# Side-chain replacements in a minibinder against the iron-sulfur cluster repair protein Ric

A cysteine in a loop, just ahead of a helix, marks the binding site on the target, the iron-sulfur cluster repair di-iron protein Ric from Erysipelotrichaceae. Beside it lies a helical face of alanines, lysines, a leucine and a tyrosine.

Target sequence: MTIKEYIQEHQERLDLYTKAIVKAHGQHHPEVYEVRELYKEIEMRSLHDQDVQQALTKLKTVTSDFAVPSDVCQTFLQTYEMLGELAEIAASERQSAC

Starting minibinder, 93 residues: NPTPEEIERNIRILNEFHAYIMIVAKQLAKSEDPEQSRELSRETIRGRIRILEWILAEAKKLEGVTDEDVVALRVVVVDSATYVLSLLRRKLQ

Predicted complex (target, then binder):
Amino acid sequence: MTIKEYIQEHQERLDLYTKAIVKAHGQHHPEVYEVRELYKEIEMRSLHDQDVQQALTKLKTVTSDFAVPSDVCQTFLQTYEMLGELAEIAASERQSAC
Amino acid sequence: NPTPEEIERNIRILNEFHAYIMIVAKQLAKSEDPEQSRELSRETIRGRIRILEWILAEAKKLEGVTDEDVVALRVVVVDSATYVLSLLRRKLQ
Repeated sequence: MTIKEYIQEHQERLDLYTKAIVKAHGQHHPEVYEVRELYKEIEMRSLHDQDVQQALTKLKTVTSDFAVPSDVCQTFLQTYEMLGELAEIAASERQSAC
Repeated sequence: NPTPEEIERNIRILNEFHAYIMIVAKQLAKSEDPEQSRELSRETIRGRIRILEWILAEAKKLEGVTDEDVVALRVVVVDSATYVLSLLRRKLQ
């Protein structure tokens, strides 16, 4: 599975969920504003066959390698799980290209 | 067409629902920690379930509201309440 295929399959949920965690947790976890923006950048670049690695690197940094805070809800957890899967797919694509 | 006042009320209510869900989730996390053992009685667990079921029913009434803040918060409330309900129901078994 490619990054593009994963995003095409999960785009509606990822768009809704990254927006949802901003609305529900943005005050106590302001980093999720950047998480939302980076996801939308990865979404656009992937769908236009553009490189996503710089945005993915920033996303890993902002999320502390997709670490879920202890004071957040299930939607937050599921969002970071999907973004972590996206990063794993990207790593697999780099290995295959070698 | 919902008025801005109705949308603000829905946002307030959904935030209150989410806050309650988070309180219950924290109580459950503490009761699972043997070093912080405070057992919840079965009566308390049943009361939490009844309130969360009511929250889910109220949140589902908002399915027709298309305001993006309401849609996003409703998703959070439904997902979080459904998860916490599953944990509470397991404790009664």

In the starting design, binder helix 1 meets the target loop at Val72 and Cys73. Binder helix 3 lies along the target from Leu16 to Ala24 and reaches Gln74 and Thr75. All structures and effects come from computer predictions of the interface, with nothing measured in a laboratory. Each variant is made from, and compared with, the best design so far, called the template.

## Glu68Lys

Reversing the charge at this helix 3 position makes the modelled interaction weaker. Binder Glu68 forms a salt bridge with target Lys19, whereas the new lysine merely rests against it. The likely cost is the exchange of an attractive pair for neighbouring positive charges.

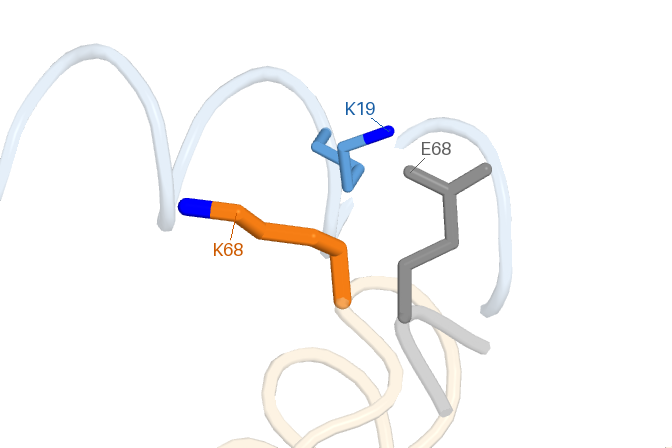
Glu68Lys is shown with the old side chain in gray, the new one in orange and target Lys19 in blue. Dashes in these pictures mark polar contacts in a single prediction; the text goes by what most predictions agree on, which may be fewer bonds.

## Ser80Ile

Computed binding goes down sharply with Ser80Ile in helix 3. The serine only grazes target Cys73 and Gln74, and with isoleucine the binder cannot be placed reliably on the target. A bulky, branched side chain may not fit so close to the loop, although there are no dependable new contacts to confirm this.

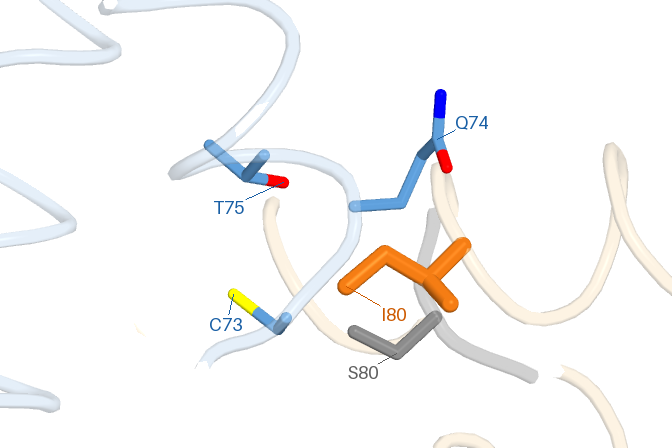
Ser80Ile is shown with target Cys73, Gln74 and Thr75.

## Ala72Val

Ala72Val, also in helix 3, leaves predicted affinity about the same. The alanine sits against target Ala20, while valine also reaches Leu16, Lys19 and Lys23, and binder Glu68 gains packing against target Lys19. The wider contact brings no evident benefit, and the template keeps alanine.

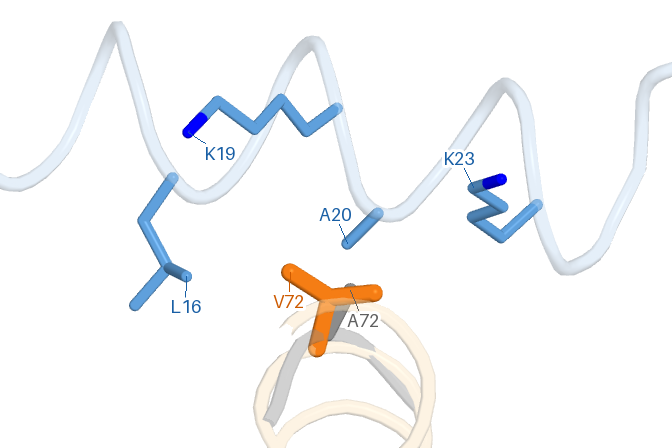
Ala72Val appears beside target Leu16, Lys19, Ala20 and Lys23.

## Asp79Asn

The modelled interaction gets stronger with Asp79Asn, and this variant becomes the template. At this helix 3 position, both side chains hydrogen bond to target Tyr17 and Thr75, so the contacts alone do not explain the gain. Both partners are uncharged, and a neutral amide plausibly costs less to withdraw from water than a carboxylate does.

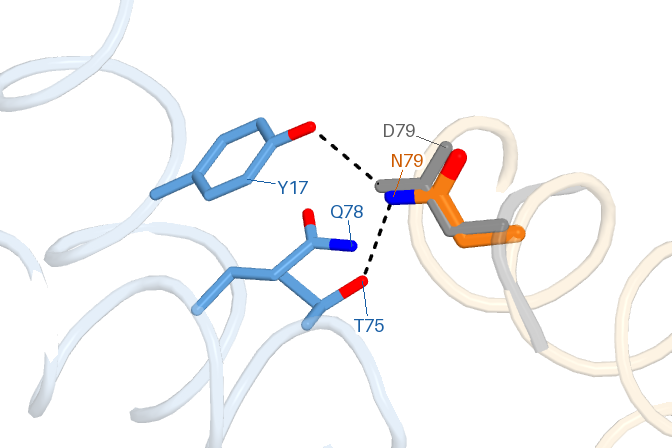
Asp79Asn is drawn with target Tyr17, Thr75 and Gln78.

## Asn79His

Replacing the new asparagine with histidine is expected to reduce affinity. The ring lies against target Tyr17, Gln74, Thr75 and Gln78 and hydrogen bonds to Thr75 and Gln78, but the asparagine's bond to Tyr17 is gone. Taken with the aspartate result, this suggests a preference for a compact, neutral polar group, and Asn79 stays.

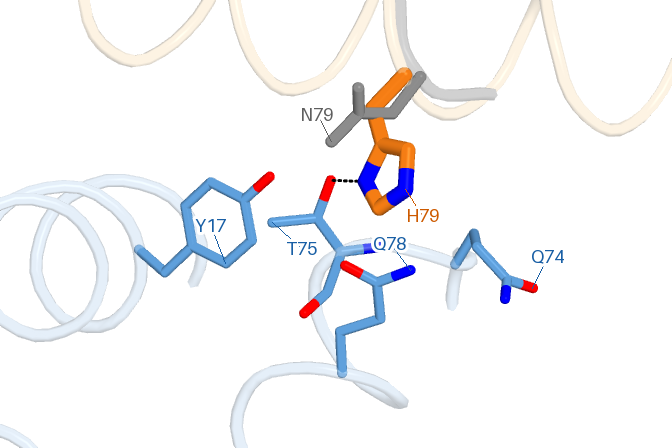
Asn79His is shown among target Tyr17, Gln74, Thr75 and Gln78.

## His18Ile

In helix 1, His18Ile makes the modelled interaction much weaker. The histidine rests on target Cys73, whereas the isoleucine variant has no well-defined binding arrangement. A branched aliphatic group may be a poor substitute for the flat, polar ring.

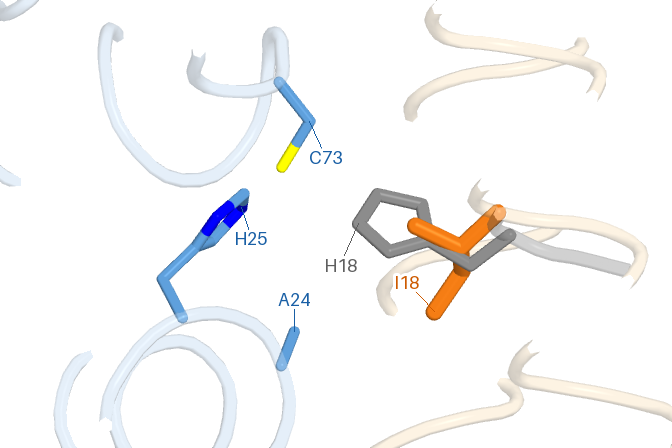
His18Ile appears with target Ala24, His25 and Cys73.

## Ala72Thr

Computed binding goes down with Ala72Thr. Threonine keeps the alanine's contact with target Ala20 and adds Lys19, against which binder Glu68 also settles. Because the similarly shaped valine is tolerated in the starting design, the probable liability is a hydroxyl with no hydrogen-bond partner on the target.

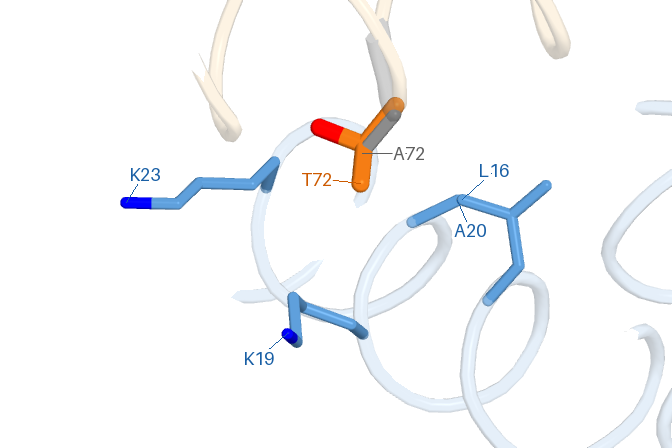
Ala72Thr is drawn beside target Leu16, Lys19, Ala20 and Lys23.

## His18Asn

His18Asn is expected to reduce affinity greatly. The histidine's packing against target Cys73 disappears, and the shorter asparagine finds no lasting contact in its place. Neither a nonpolar nor a small polar replacement serves here, which suggests that the ring's shape and reach matter.

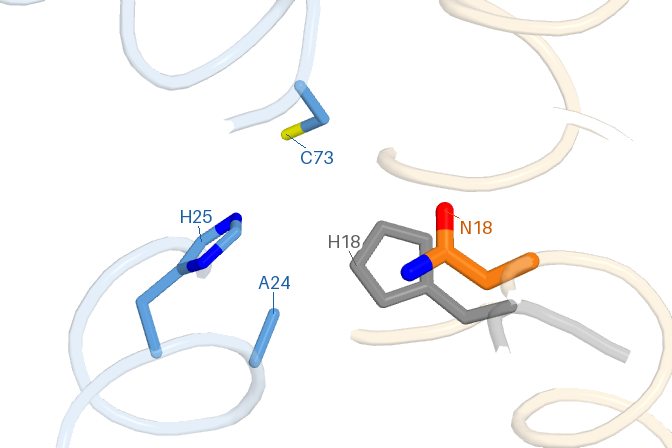
His18Asn is shown with target Ala24, His25 and Cys73.

## Met22Arg

With Met22Arg in helix 1, the modelled interaction gets far weaker. Methionine lies across target Val72 and Cys73, while arginine instead hydrogen bonds to the backbone of target Asp71. That polar contact apparently cannot repay the loss of nonpolar packing on the loop.

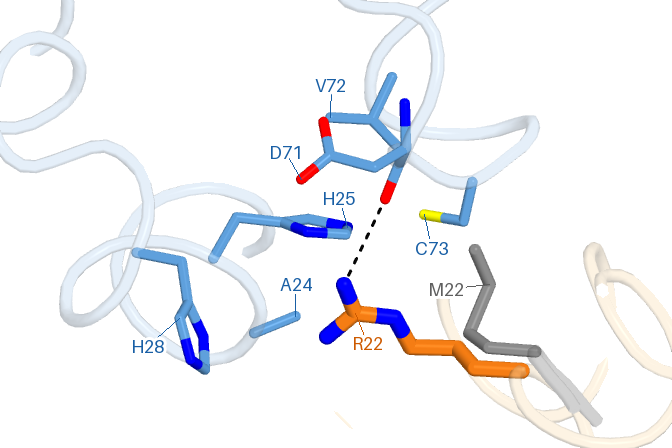
Met22Arg appears with target Ala24, His25, His28, Asp71, Val72 and Cys73.

## Val76Ala

Shortening this helix 3 side chain to alanine lowers computed binding. Valine touches target Ala20, Ala24 and Thr75, of which alanine keeps only Thr75. New hydrogen bonds join binder Asn79 to target Gln78 and binder Ser80 to target Thr75, but they seem too little to offset the lost packing.

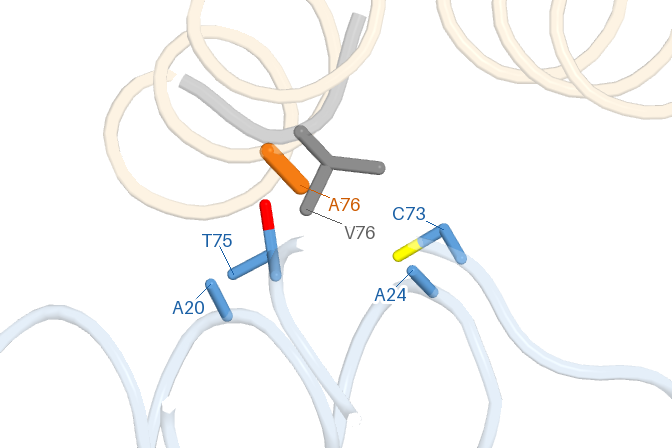
Val76Ala is drawn with target Ala20, Ala24, Cys73 and Thr75.

## Asp69Pro

A large drop in predicted affinity follows Asp69Pro. The aspartate lies against target Lys23 and forms a salt bridge with it, while the proline variant yields no trustworthy model of the complex. Proline removes the charge and, lacking a backbone NH, may also disturb helix 3. This variant cannot separate the two effects.

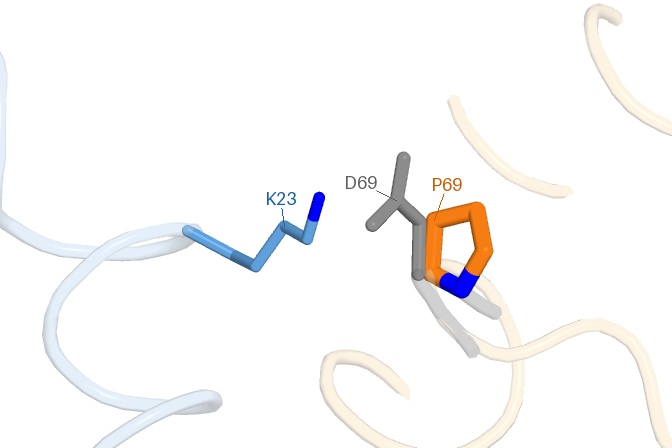
Asp69Pro is shown next to target Lys23.

## Asn15Gln

Computed binding is essentially unchanged by Asn15Gln in helix 1. The asparagine has no persistent contact with the target, and the longer glutamine only brushes Lys23. The position appears peripheral enough to accept a conservative replacement, and the template retains asparagine.

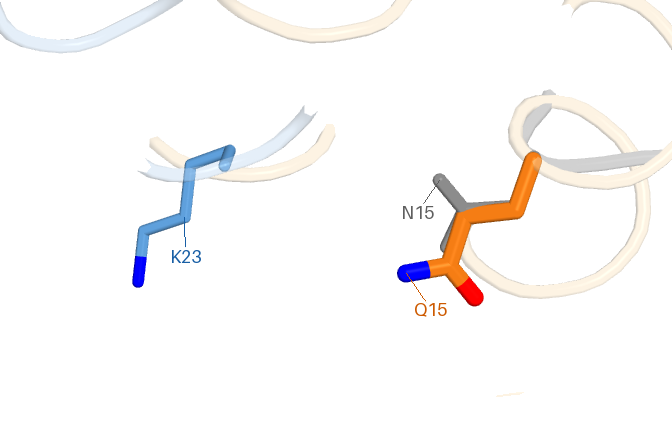
Asn15Gln appears with target Lys23.

## Leu73Val

Leu73Val in helix 3 weakens the modelled interaction. Leucine spans target Lys23 and Ala24, but valine reaches only Lys23. As with Val76Ala, a shorter side chain gives up Ala24, pointing to the value of covering this small nonpolar residue. Valine's lower helix propensity may also contribute.

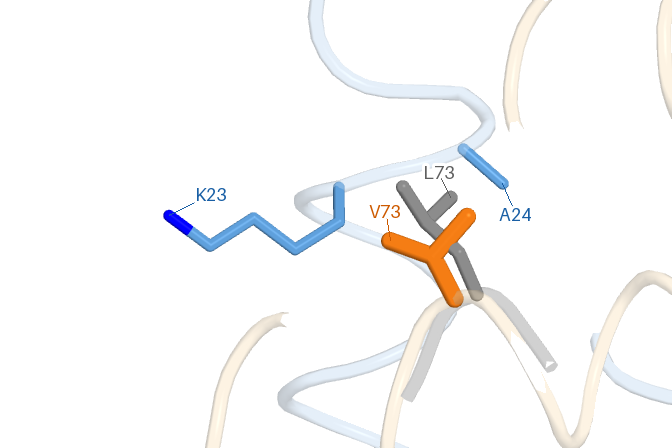
Leu73Val is drawn beside target Lys23 and Ala24.

## Val76Leu

Val76Leu is expected to enhance affinity greatly, and it joins Asp79Asn in the template. Leucine keeps the valine's contacts with target Ala20, Ala24 and Thr75, extends to Ile21 and Cys73, and adds a backbone hydrogen bond with Thr75.

Nearby, binder Asn79 gains a hydrogen bond to target Gln78, and binder Ser80 now packs against target Cys73 and bonds to the Thr75 backbone. Binder Val75 loses contact with target Leu16. The progression from alanine through valine to leucine suggests that position 76 benefits from filling the nonpolar space between the target's helix and loop.

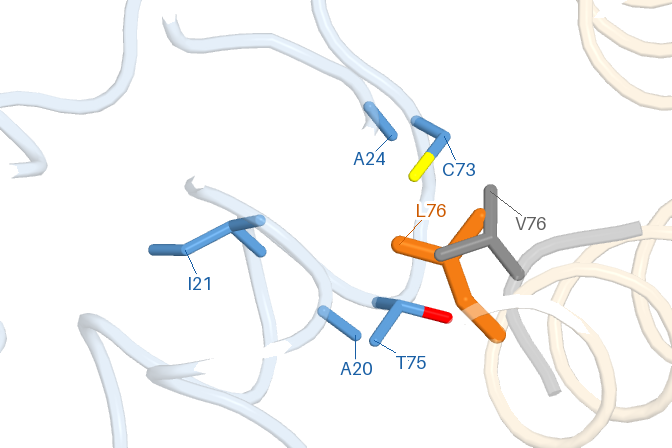
Val76Leu is shown among target Ala20, Ile21, Ala24, Cys73 and Thr75.

## Tyr83Asn

Computed binding falls steeply with Tyr83Asn, further along helix 3. Like the tyrosine, asparagine touches target Gln74, and it adds a hydrogen bond to Gln78, but binder Ser80 loses its packing on target Cys73. The broad aromatic ring probably supports this end of the interface better than a small amide can.

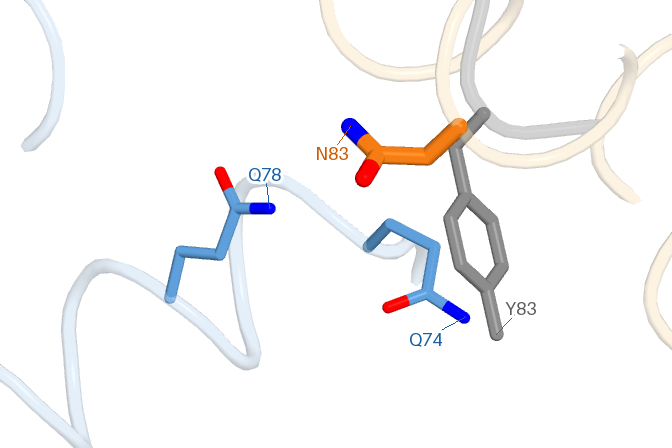
Tyr83Asn appears beside target Gln74 and Gln78.

## Asn15Trp

The modelled interaction becomes much weaker with Asn15Trp. In the current template the asparagine just skims target Lys23 and Ala24. Tryptophan presses on Ala24 and binder Asn79 gains packing on target Tyr17, yet binder His18 loses target His25 and binder Ser80 loses target Cys73. Given the earlier tolerance of glutamine, the much larger indole may be shifting the binder away from more useful contacts.

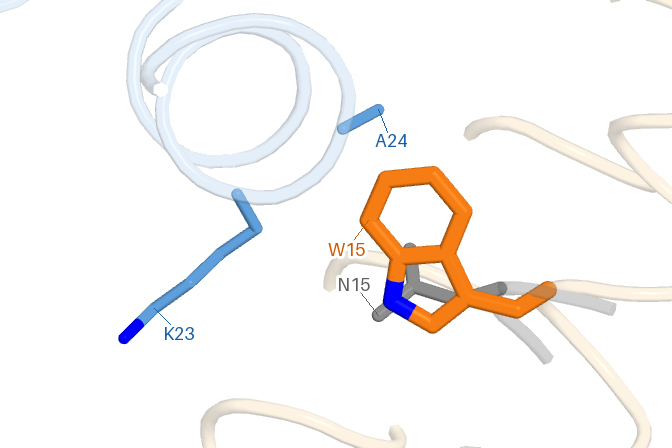
Asn15Trp is drawn with target Lys23 and Ala24.

## Ala72Glu

Ala72Glu is expected to reduce affinity substantially. The alanine now contacts target Lys19 and Ala20, and glutamate keeps both while adding packing and a salt bridge with Lys23. Binder Val75 also regains target Leu16. However, binder His18, Leu73 and Leu76 lose target His25, Ala24 and Ile21, respectively. Accommodating a long, charged group seems to loosen the central packing, consistent with a position that accepts valine but disfavors threonine.

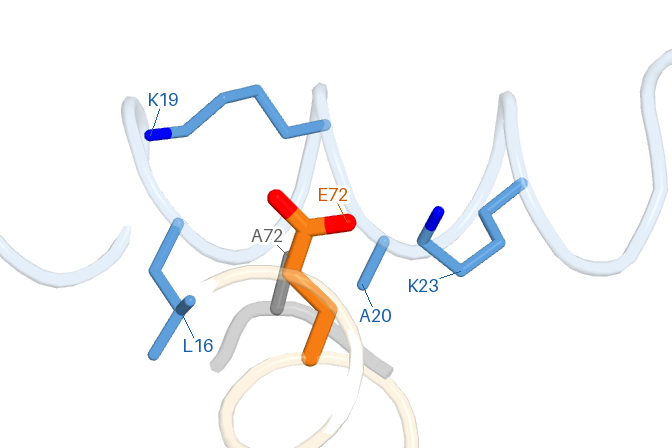
Ala72Glu is shown with target Leu16, Lys19, Ala20 and Lys23.

## Ala25Lys

Predicted affinity holds roughly steady with Ala25Lys in helix 1. Alanine makes no consistent target contact, whereas lysine hydrogen bonds to the backbone of target Val72 and leans on Cys73. The cost of ordering a flexible, well-hydrated side chain may cancel these gains, and the replacement is not carried forward.

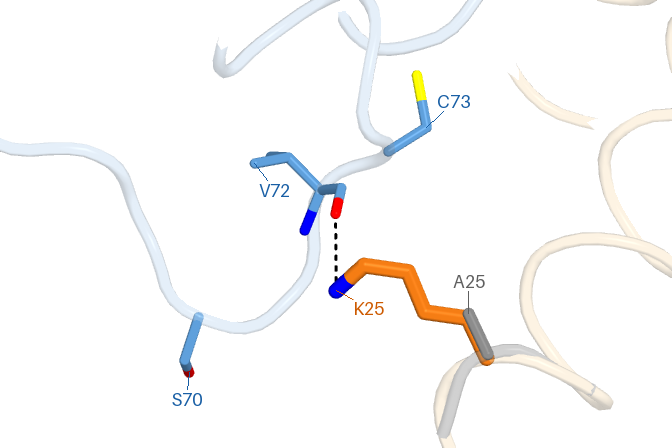
Ala25Lys appears with target Ser70, Val72 and Cys73.

## Final design: Val76Leu + Asp79Asn

The best design overall carries Val76Leu + Asp79Asn. Its interface is predicted with confidence, and its computed binding is far stronger than that of the starting design.

Final sequence: NPTPEEIERNIRILNEFHAYIMIVAKQLAKSEDPEQSRELSRETIRGRIRILEWILAEAKKLEGVTDEDVVALRVLVVNSATYVLSLLRRKLQ

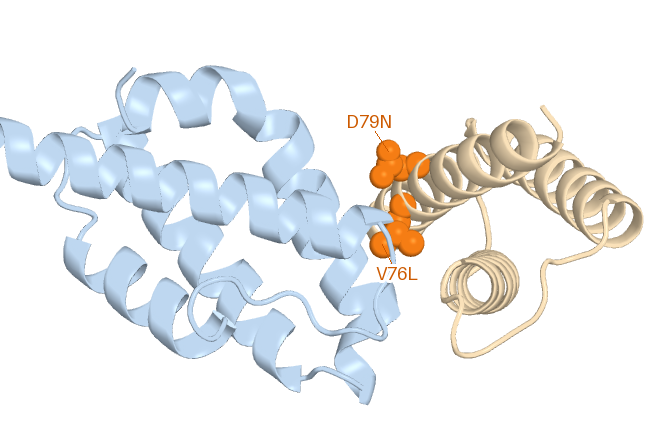
The whole final complex is shown with the target in pale blue, the binder in pale orange and the side chains of Val76Leu + Asp79Asn as orange spheres.

## What the predictions favor against Ric

The predictions favor a nonpolar center that links the target's Ala20, Ile21 and Ala24 to its Cys73 loop. Leucine serves best among the residues tried at binder positions 73 and 76, where shorter side chains lose contact. From helix 1, the loop is best met by the ring of His18 and the flexible, nonpolar chain of Met22.

Around this center, the favored binder has a neutral amide at position 79 facing target Thr75 and Gln78, a small serine at 80 and an aromatic tyrosine at 83 against target Gln74. Acidic residues at binder positions 68 and 69 pair with target Lys19 and Lys23, and position 72 suits a small nonpolar residue such as alanine or valine.

The models argue against a positive charge at binder position 22 or 68, proline at 69, polar or charged groups at 72, and bulky side chains at 15 or 80. An added hydrogen bond or salt bridge does not raise computed binding in these variants when it comes at the expense of packing on target Ala24 or Cys73.